User: How can a nanobody grip a site where oily side chains sit among polar ones and exposed backbone, so that covering the former risks stripping water from the latter? The target is a helix-turn-helix type 11 domain-containing protein.

Target: MNIVDYIPVGYQNAVTRKQLCILTGLSDRKVRDLIADARRETPIINQQDSKGYYIPDTGSIIDMCALRRYVKQEEHRLKSIGWSLKAARRAAGDE

Starting nanobody: QVQLQESGGGLVQPGGSLRLSCAASGTLESIILVGWYRQAPGKERELVASIAKNGNAIYAESVEGRFTISRDNVKNTLYLQMNSLKPEDTAMYYCRDYYGTSWGQGTQVTVSS

Folding the sequences together gives this model.
Amino acid sequence: MNIVDYIPVGYQNAVTRKQLCILTGLSDRKVRDLIADARRETPIINQQDSKGYYIPDTGSIIDMCALRRYVKQEEHRLKSIGWSLKAARRAAGDE
Amino acid sequence: QVQLQESGGGLVQPGGSLRLSCAASGTLESIILVGWYRQAPGKERELVASIAKNGNAIYAESVEGRFTISRDNVKNTLYLQMNSLKPEDTAMYYCRDYYGTSWGQGTQVTVSS
Repeated sequence: MNIVDYIPVGYQNAVTRKQLCILTGLSDRKVRDLIADARRETPIINQQDSKGYYIPDTGSIIDMCALRRYVKQEEHRLKSIGWSLKAARRAAGDE
Repeated sequence: QVQLQESGGGLVQPGGSLRLSCAASGTLESIILVGWYRQAPGKERELVASIAKNGNAIYAESVEGRFTISRDNVKNTLYLQMNSLKPEDTAMYYCRDYYGTSWGQGTQVTVSS
């Protein structure tokens, strides 16, 4: 099962996780796991506006703006994790 | 590439029923996800219903319980059965596979008393 085959291109076509469960016949947990794994290779965006998941359309200015915002959010999260890890590594003797 | 052609639109009274057809030029069974979209004047195109190769279907909240999407792989045709039609269902209706890059001419549905 390749979950990307069920995730549409373009924000206007976004599908919710509930809809993906219905379309695939898979459990919510399985769909979440498959999306997480697929994100290793393909940008899958959810704008948290109840419209759900989509793959950004590279020909859409709106979608590319959303992709850039997603990248910035992920970079911020990575930096935040890095600061927490730095403190923990110091306490553990930097191992 | 599978080409899809819409038909079956028309003028109906509120509460009426209509069945739209979408004839495929290629093998409909090979399409993983296909559906119906609609666009009312001055509005963005919206998903009405989609059906996966395995037969599972989703619906827009505004049409759930009134519309039924189905596919006939022998006749190579996608259908949208529309019951209990309302004036707000008035729109140009399009069928499209998930991977399609263009829209057809569509079929007009008008619900008016």

Reply: It needs both nonpolar packing and hydrogen bonds. All structures and binding outcomes here are computed, not measured. Numbering is sequential along each chain, and each step mutates the best design so far, called the parent.

User: What do L33→F and I58→V do?

Reply: The binder's L33, in CDR1, touches target L23, while I58, in CDR2, lies against target Q19, I22 and L23. Predicted binding is weaker, so both mutations are dropped. No reliable pose emerges to show why.

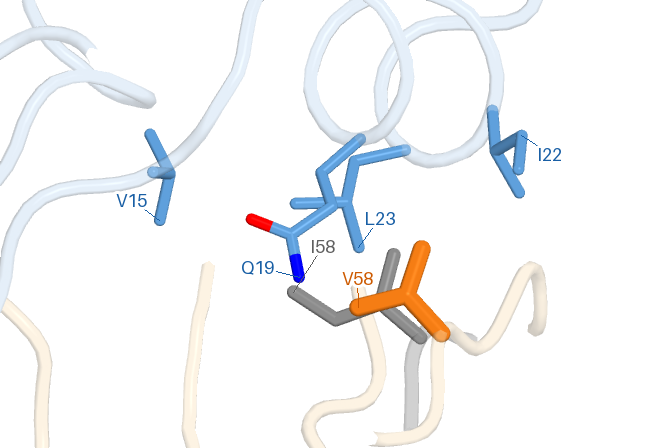
I58→V beside target Q19, I22 and L23, with the old side chain gray, the new one orange and target residues blue. The close-ups each come from a single predicted structure, whose polar contacts are dashed; the text goes by what most predictions agree on, which may be fewer bonds.

User: And Y98→L?

Reply: Y98, in CDR3, rests on target P8. Predicted binding is essentially unchanged, and the parent stays. Leucine touches target Y6, I7 and P8, suggesting that the aromatic ring is dispensable.

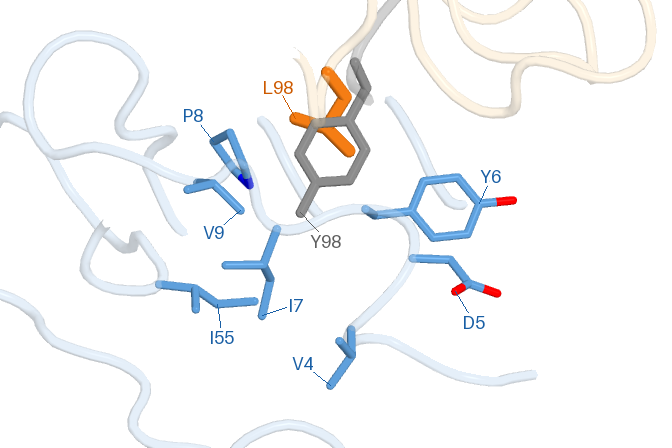
Y98→L near target Y6, I7 and P8.

User: What about I32→V?

Reply: I32, in CDR1, meets target D5 and Y6. The variant scores about level with the parent and is not kept. Valine reaches both residues, so the extra carbon apparently adds little.

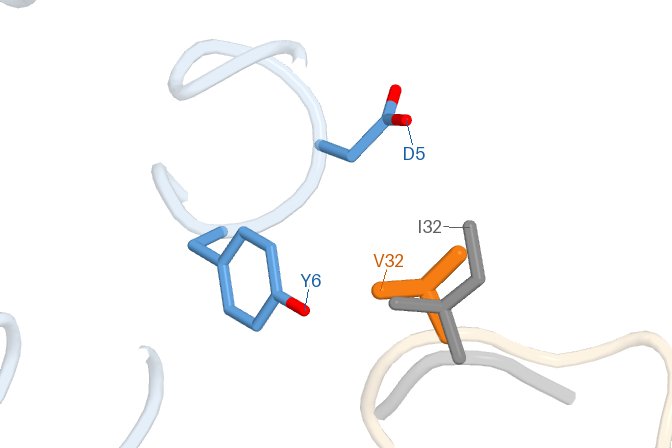
I32→V beside target D5 and Y6.

User: L33→N with N56→Y?

Reply: Both old residues touch target L23, and N56, in CDR2, also hydrogen-bonds to the target backbone at I22. The predicted effect is negative, and the parent stands. The pose is uncertain, but lost nonpolar packing or a lost hydrogen bond could be responsible.

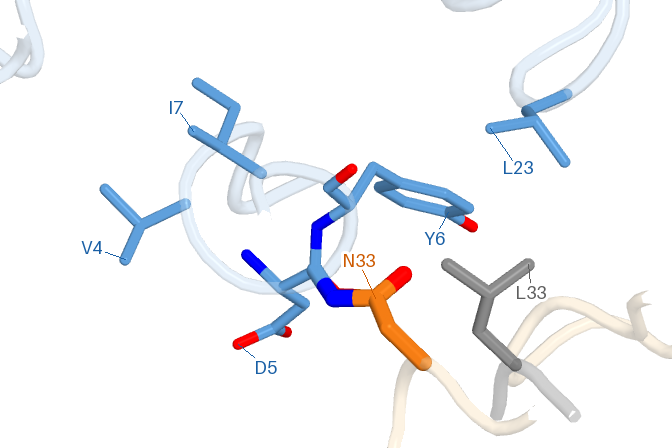
L33→N near target Y6 and L23.

User: Suppose I32→V comes with Y98→I?

Reply: I32 contacts target D5 and Y6, and Y98 contacts P8. The predicted effect is neutral, so neither is adopted. V32 now touches only Y6, while I98 stays on P8. Both positions seem to tolerate aliphatic swaps.

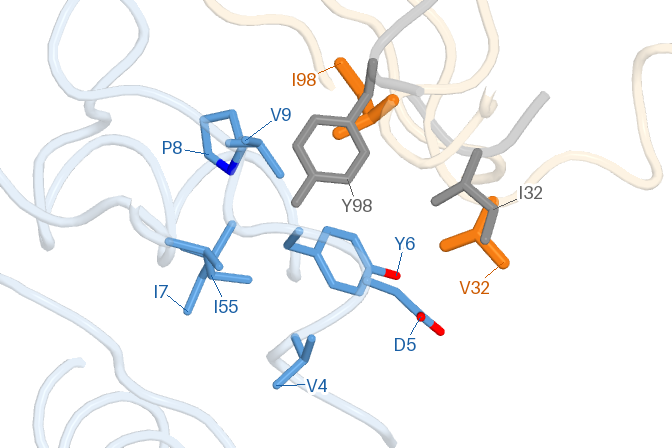
Y98→I and I32→V near target D5, Y6 and P8.

User: How does N54→W fare?

Reply: N54, in CDR2, hydrogen-bonds to the backbone of target L23. The mutation is predicted to impair binding and is discarded. There is no dependable pose, though a bulky indole plausibly cannot reproduce the small amide's bond.

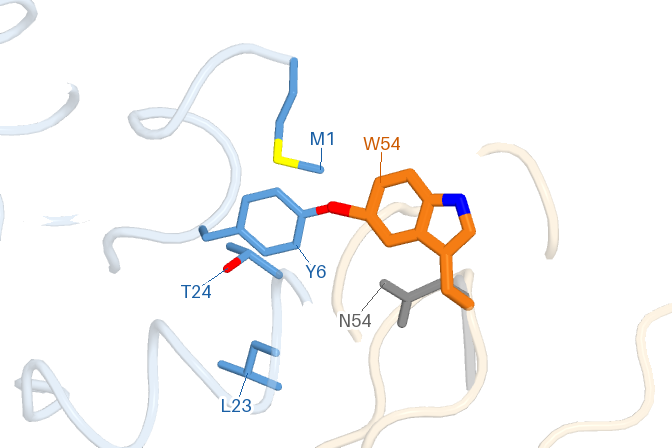
N54→W near target L23 and T24.

User: And I32→L?

Reply: I32 sits against target D5 and Y6. Predicted binding is about the same, so isoleucine stays. Leucine keeps both contacts. Elsewhere, binder L47 gains packing and a backbone hydrogen bond with target N13, and binder N56 shifts its packing from L23 to I22, without net benefit.

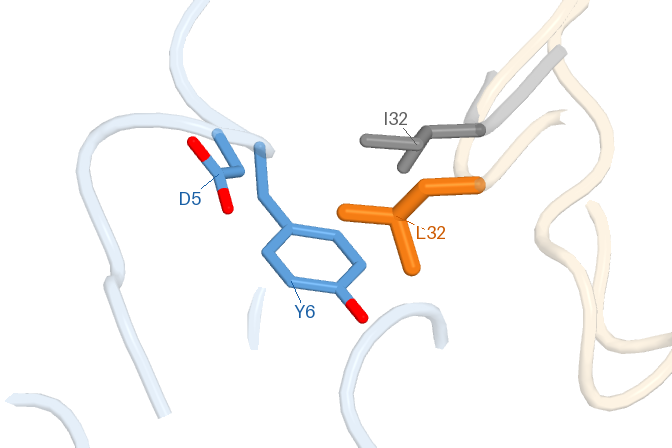
I32→L beside target D5 and Y6.

User: What of N54→Y with I58→H?

Reply: N54 bonds to the target backbone at L23, and I58 covers Q19, I22 and L23. The pair scores below the parent and is dropped. Rings may fit this patch poorly, but the pose is too uncertain to tell.

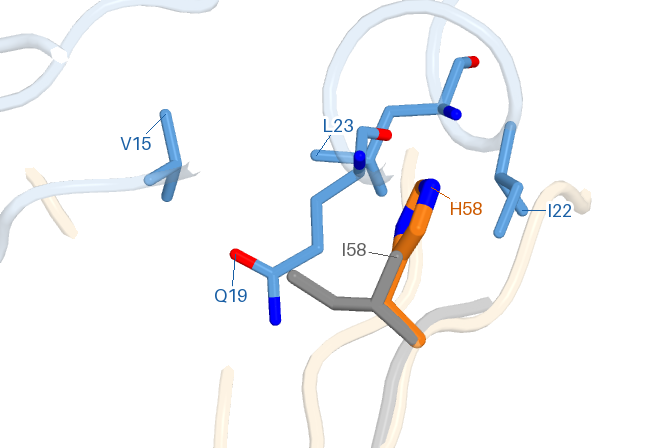
I58→H, overlaid on the earlier design's pose, near target Q19, I22 and L23.

User: N56→D plus Y99→F?

Reply: N56 bonds to the backbone of target I22, and Y99, in CDR3, to both backbone and side chain of target D5. Predicted binding is reduced, leaving the parent in place. No trustworthy pose results, but each mutation removes a hydrogen-bond donor, which may matter.

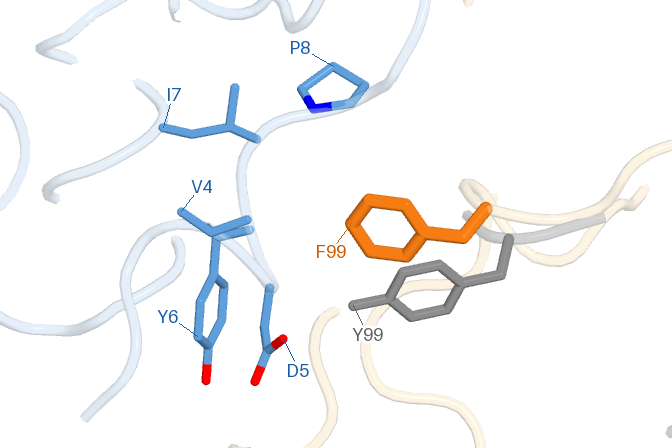
Y99→F, overlaid on the earlier design's pose, near target D5 and Y6.

User: What does Y98→N do?

Reply: Y98 leans on target P8. Predicted binding is stronger, and this becomes the parent. N98 hydrogen-bonds to the target backbone at D5 and I7. Its short amide probably satisfies polar groups that tyrosine, leucine and isoleucine leave unpaired.

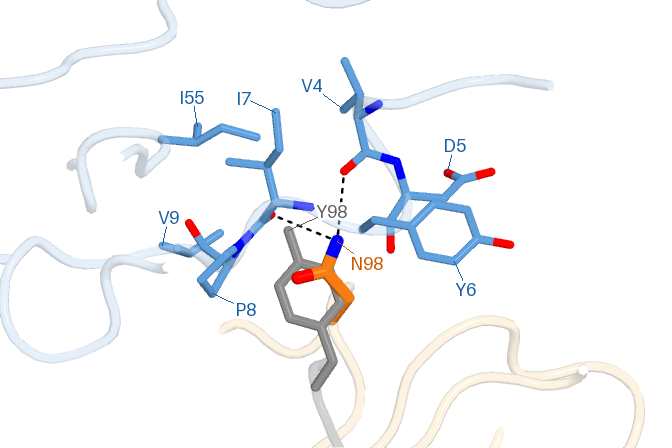
Y98→N near target D5, I7 and P8.

User: And I58→Q?

Reply: I58 lies across target Q19, I22 and L23. This step scores below the parent, so I58 remains. Glutamine hydrogen-bonds to Q19 and still touches L23, but loses I22. The new bond apparently cannot repay the lost nonpolar packing.

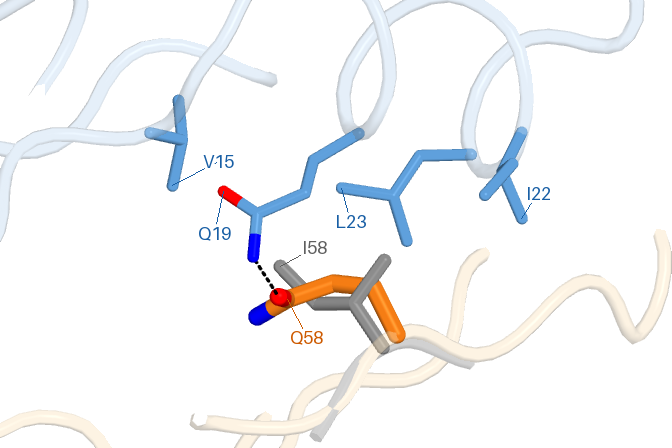
I58→Q beside target Q19, I22 and L23.

User: How about I32→W with A57→W?

Reply: I32 touches target D5 and Y6, while A57, in CDR2, only grazes I22 and L23. The predicted effect is negative, and neither is kept. W32 adds a hydrogen bond to D5, and W57 remains peripheral. Binder A52, N56 and W103 gain contacts too, so the contacts do not explain the decline.

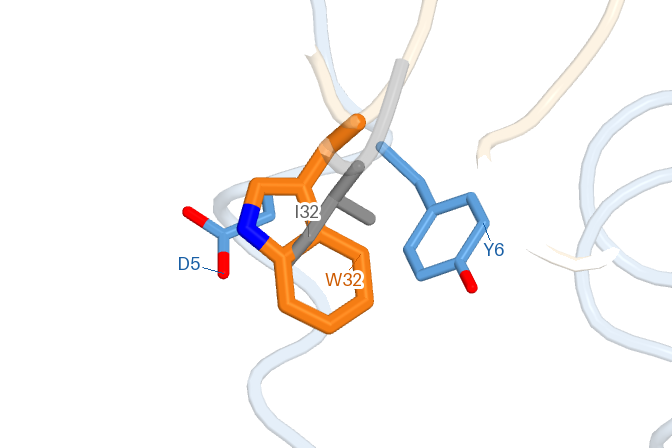
I32→W beside target D5 and Y6.

User: What happens with L33→V?

Reply: In this parent, L33 touches target Y6 and L23. Predicted binding is improved, and V33 is carried forward. Valine touches only Y6, but binder N56 gains a hydrogen bond to the target backbone at L23, and N98 gains them at Y6 and V9. The smaller side chain may let neighboring loops settle closer.

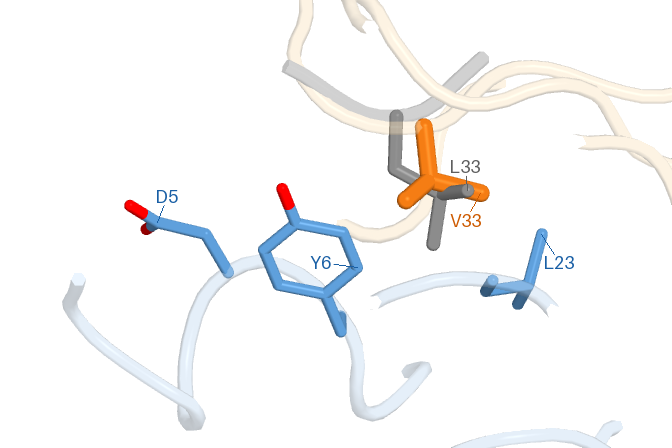
L33→V near target Y6 and L23.

User: And N98→W?

Reply: N98 now bonds to the target backbone at D5 and Y6, touches P8, and pairs backbone to backbone with V9. Predicted binding is weaker, so asparagine stays. Tryptophan keeps the V9 bond and contacts Y6, P8, V15 and L23, but the other bonds vanish, as does binder Y99's bond to D5. Broader packing seems a poor trade for them.

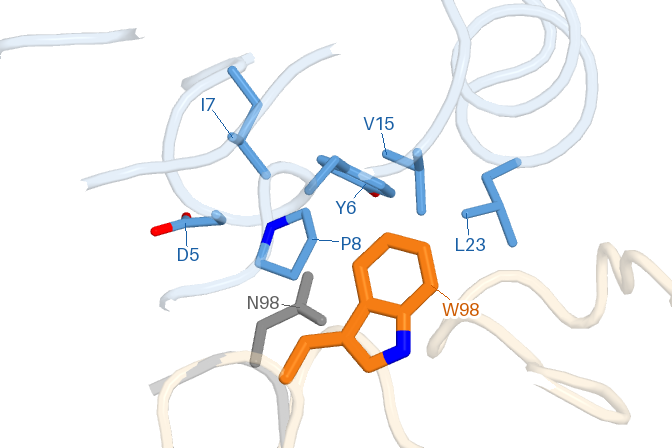
N98→W among target Y6, P8, V15 and L23.

User: What about V33→F?

Reply: V33 rests on target Y6. The variant scores far below the parent and is discarded. Phenylalanine reaches Y6, P8, V15 and L23, while binder N98 loses its bond to Y6 and Y99 its packing on D5. The ring may wedge CDR3 out of position.

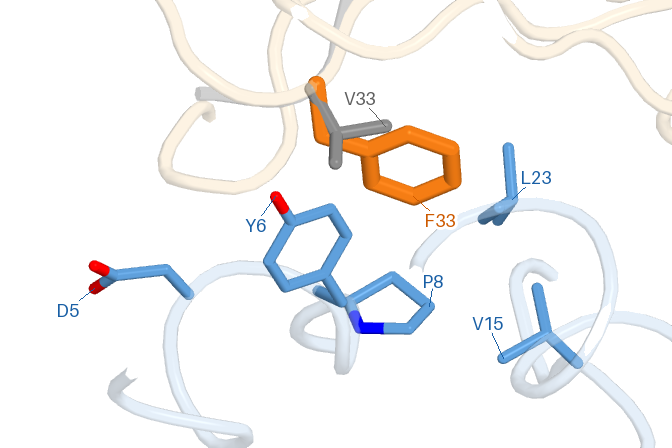
V33→F among target Y6, P8, V15 and L23.

User: Y99→R together with G100→S?

Reply: Y99 touches and hydrogen-bonds to target D5, while neighboring G100 has no lasting contact. The predicted effect is positive, and both enter the parent. R99 forms a salt bridge with D5, and S100 brushes target V9. Binder A52 gains contact with Y6, while N98 loses its D5 bond. Charge pairing is a plausible cause, though neither mutation is tested alone.

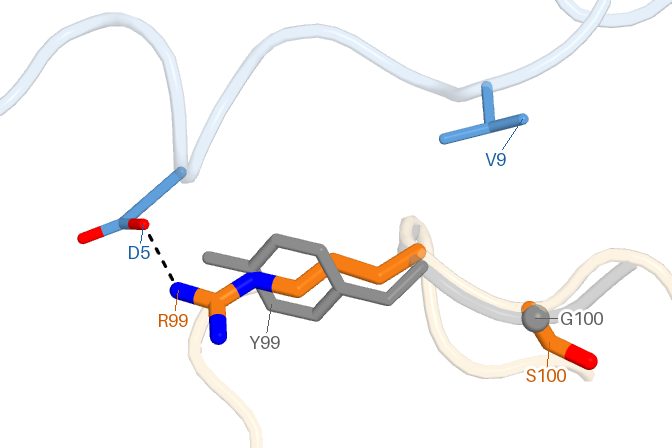
Y99→R and G100→S near target D5 and V9.

User: And R96→I with N98→R?

Reply: R96, in CDR3, bonds to the backbone of target V9 and touches N13. N98 bonds to the target backbone at Y6 and V9 and touches P8. Predicted binding is much weaker, so both are rejected. I96 makes no stable contact, and binder A52 leaves Y6. R98 lies along Y6, I7 and P8, keeping the V9 bond but losing the one to Y6. Lost backbone bonds probably hurt, though the blame cannot be divided.

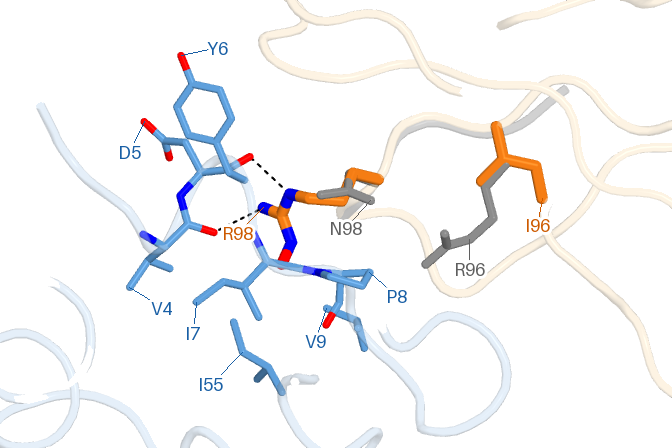
N98→R and R96→I near target Y6, P8 and V9.

User: What does I32→V do in this parent?

Reply: I32 still meets target D5 and Y6. Predicted binding is effectively unchanged, and the parent is retained. Valine preserves both contacts, again suggesting tolerance.

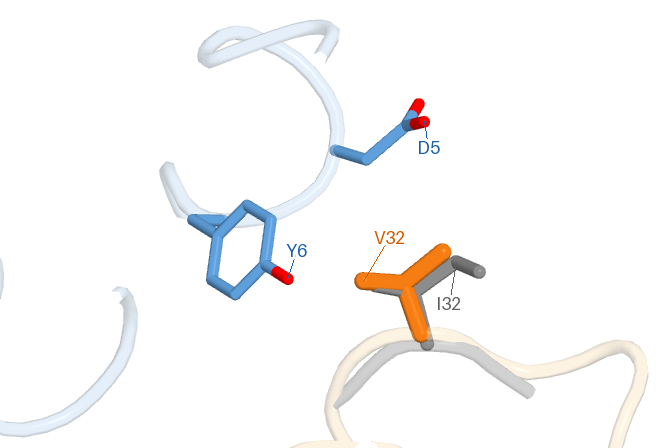
I32→V against target D5 and Y6.

User: Which design comes out best?

Reply: The one carrying L33→V, Y98→N, Y99→R and G100→S. It scores far above the start, with a confidently predicted interface.

Final design: QVQLQESGGGLVQPGGSLRLSCAASGTLESIIVVGWYRQAPGKERELVASIAKNGNAIYAESVEGRFTISRDNVKNTLYLQMNSLKPEDTAMYYCRDNRSTSWGQGTQVTVSS

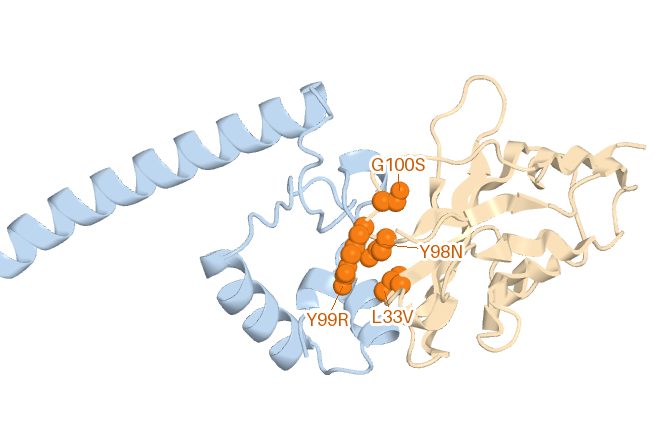
The final complex, with the target pale blue, the binder pale orange and side chains that differ from the start as orange spheres.

User: So what does this target want from a binder?

Reply: The predictions favor a CDR3 that hydrogen-bonds to the target backbone at Y6 and V9, through a short amide at 98 and probably arginine at 96. Arginine at 99 appears to suit target D5. In CDR1, they favor small, nonpolar valine at 33 against target Y6, while 32 accepts isoleucine, valine or leucine.

In CDR2, they favor isoleucine at 58 over target I22 and L23, with asparagine at 54, and probably 56, bonding to the backbone there. They disfavor glutamine at 58, phenylalanine at 33 and tryptophan at 54 or 98: added bulk is best avoided wherever it costs hydrogen bonds to the target backbone.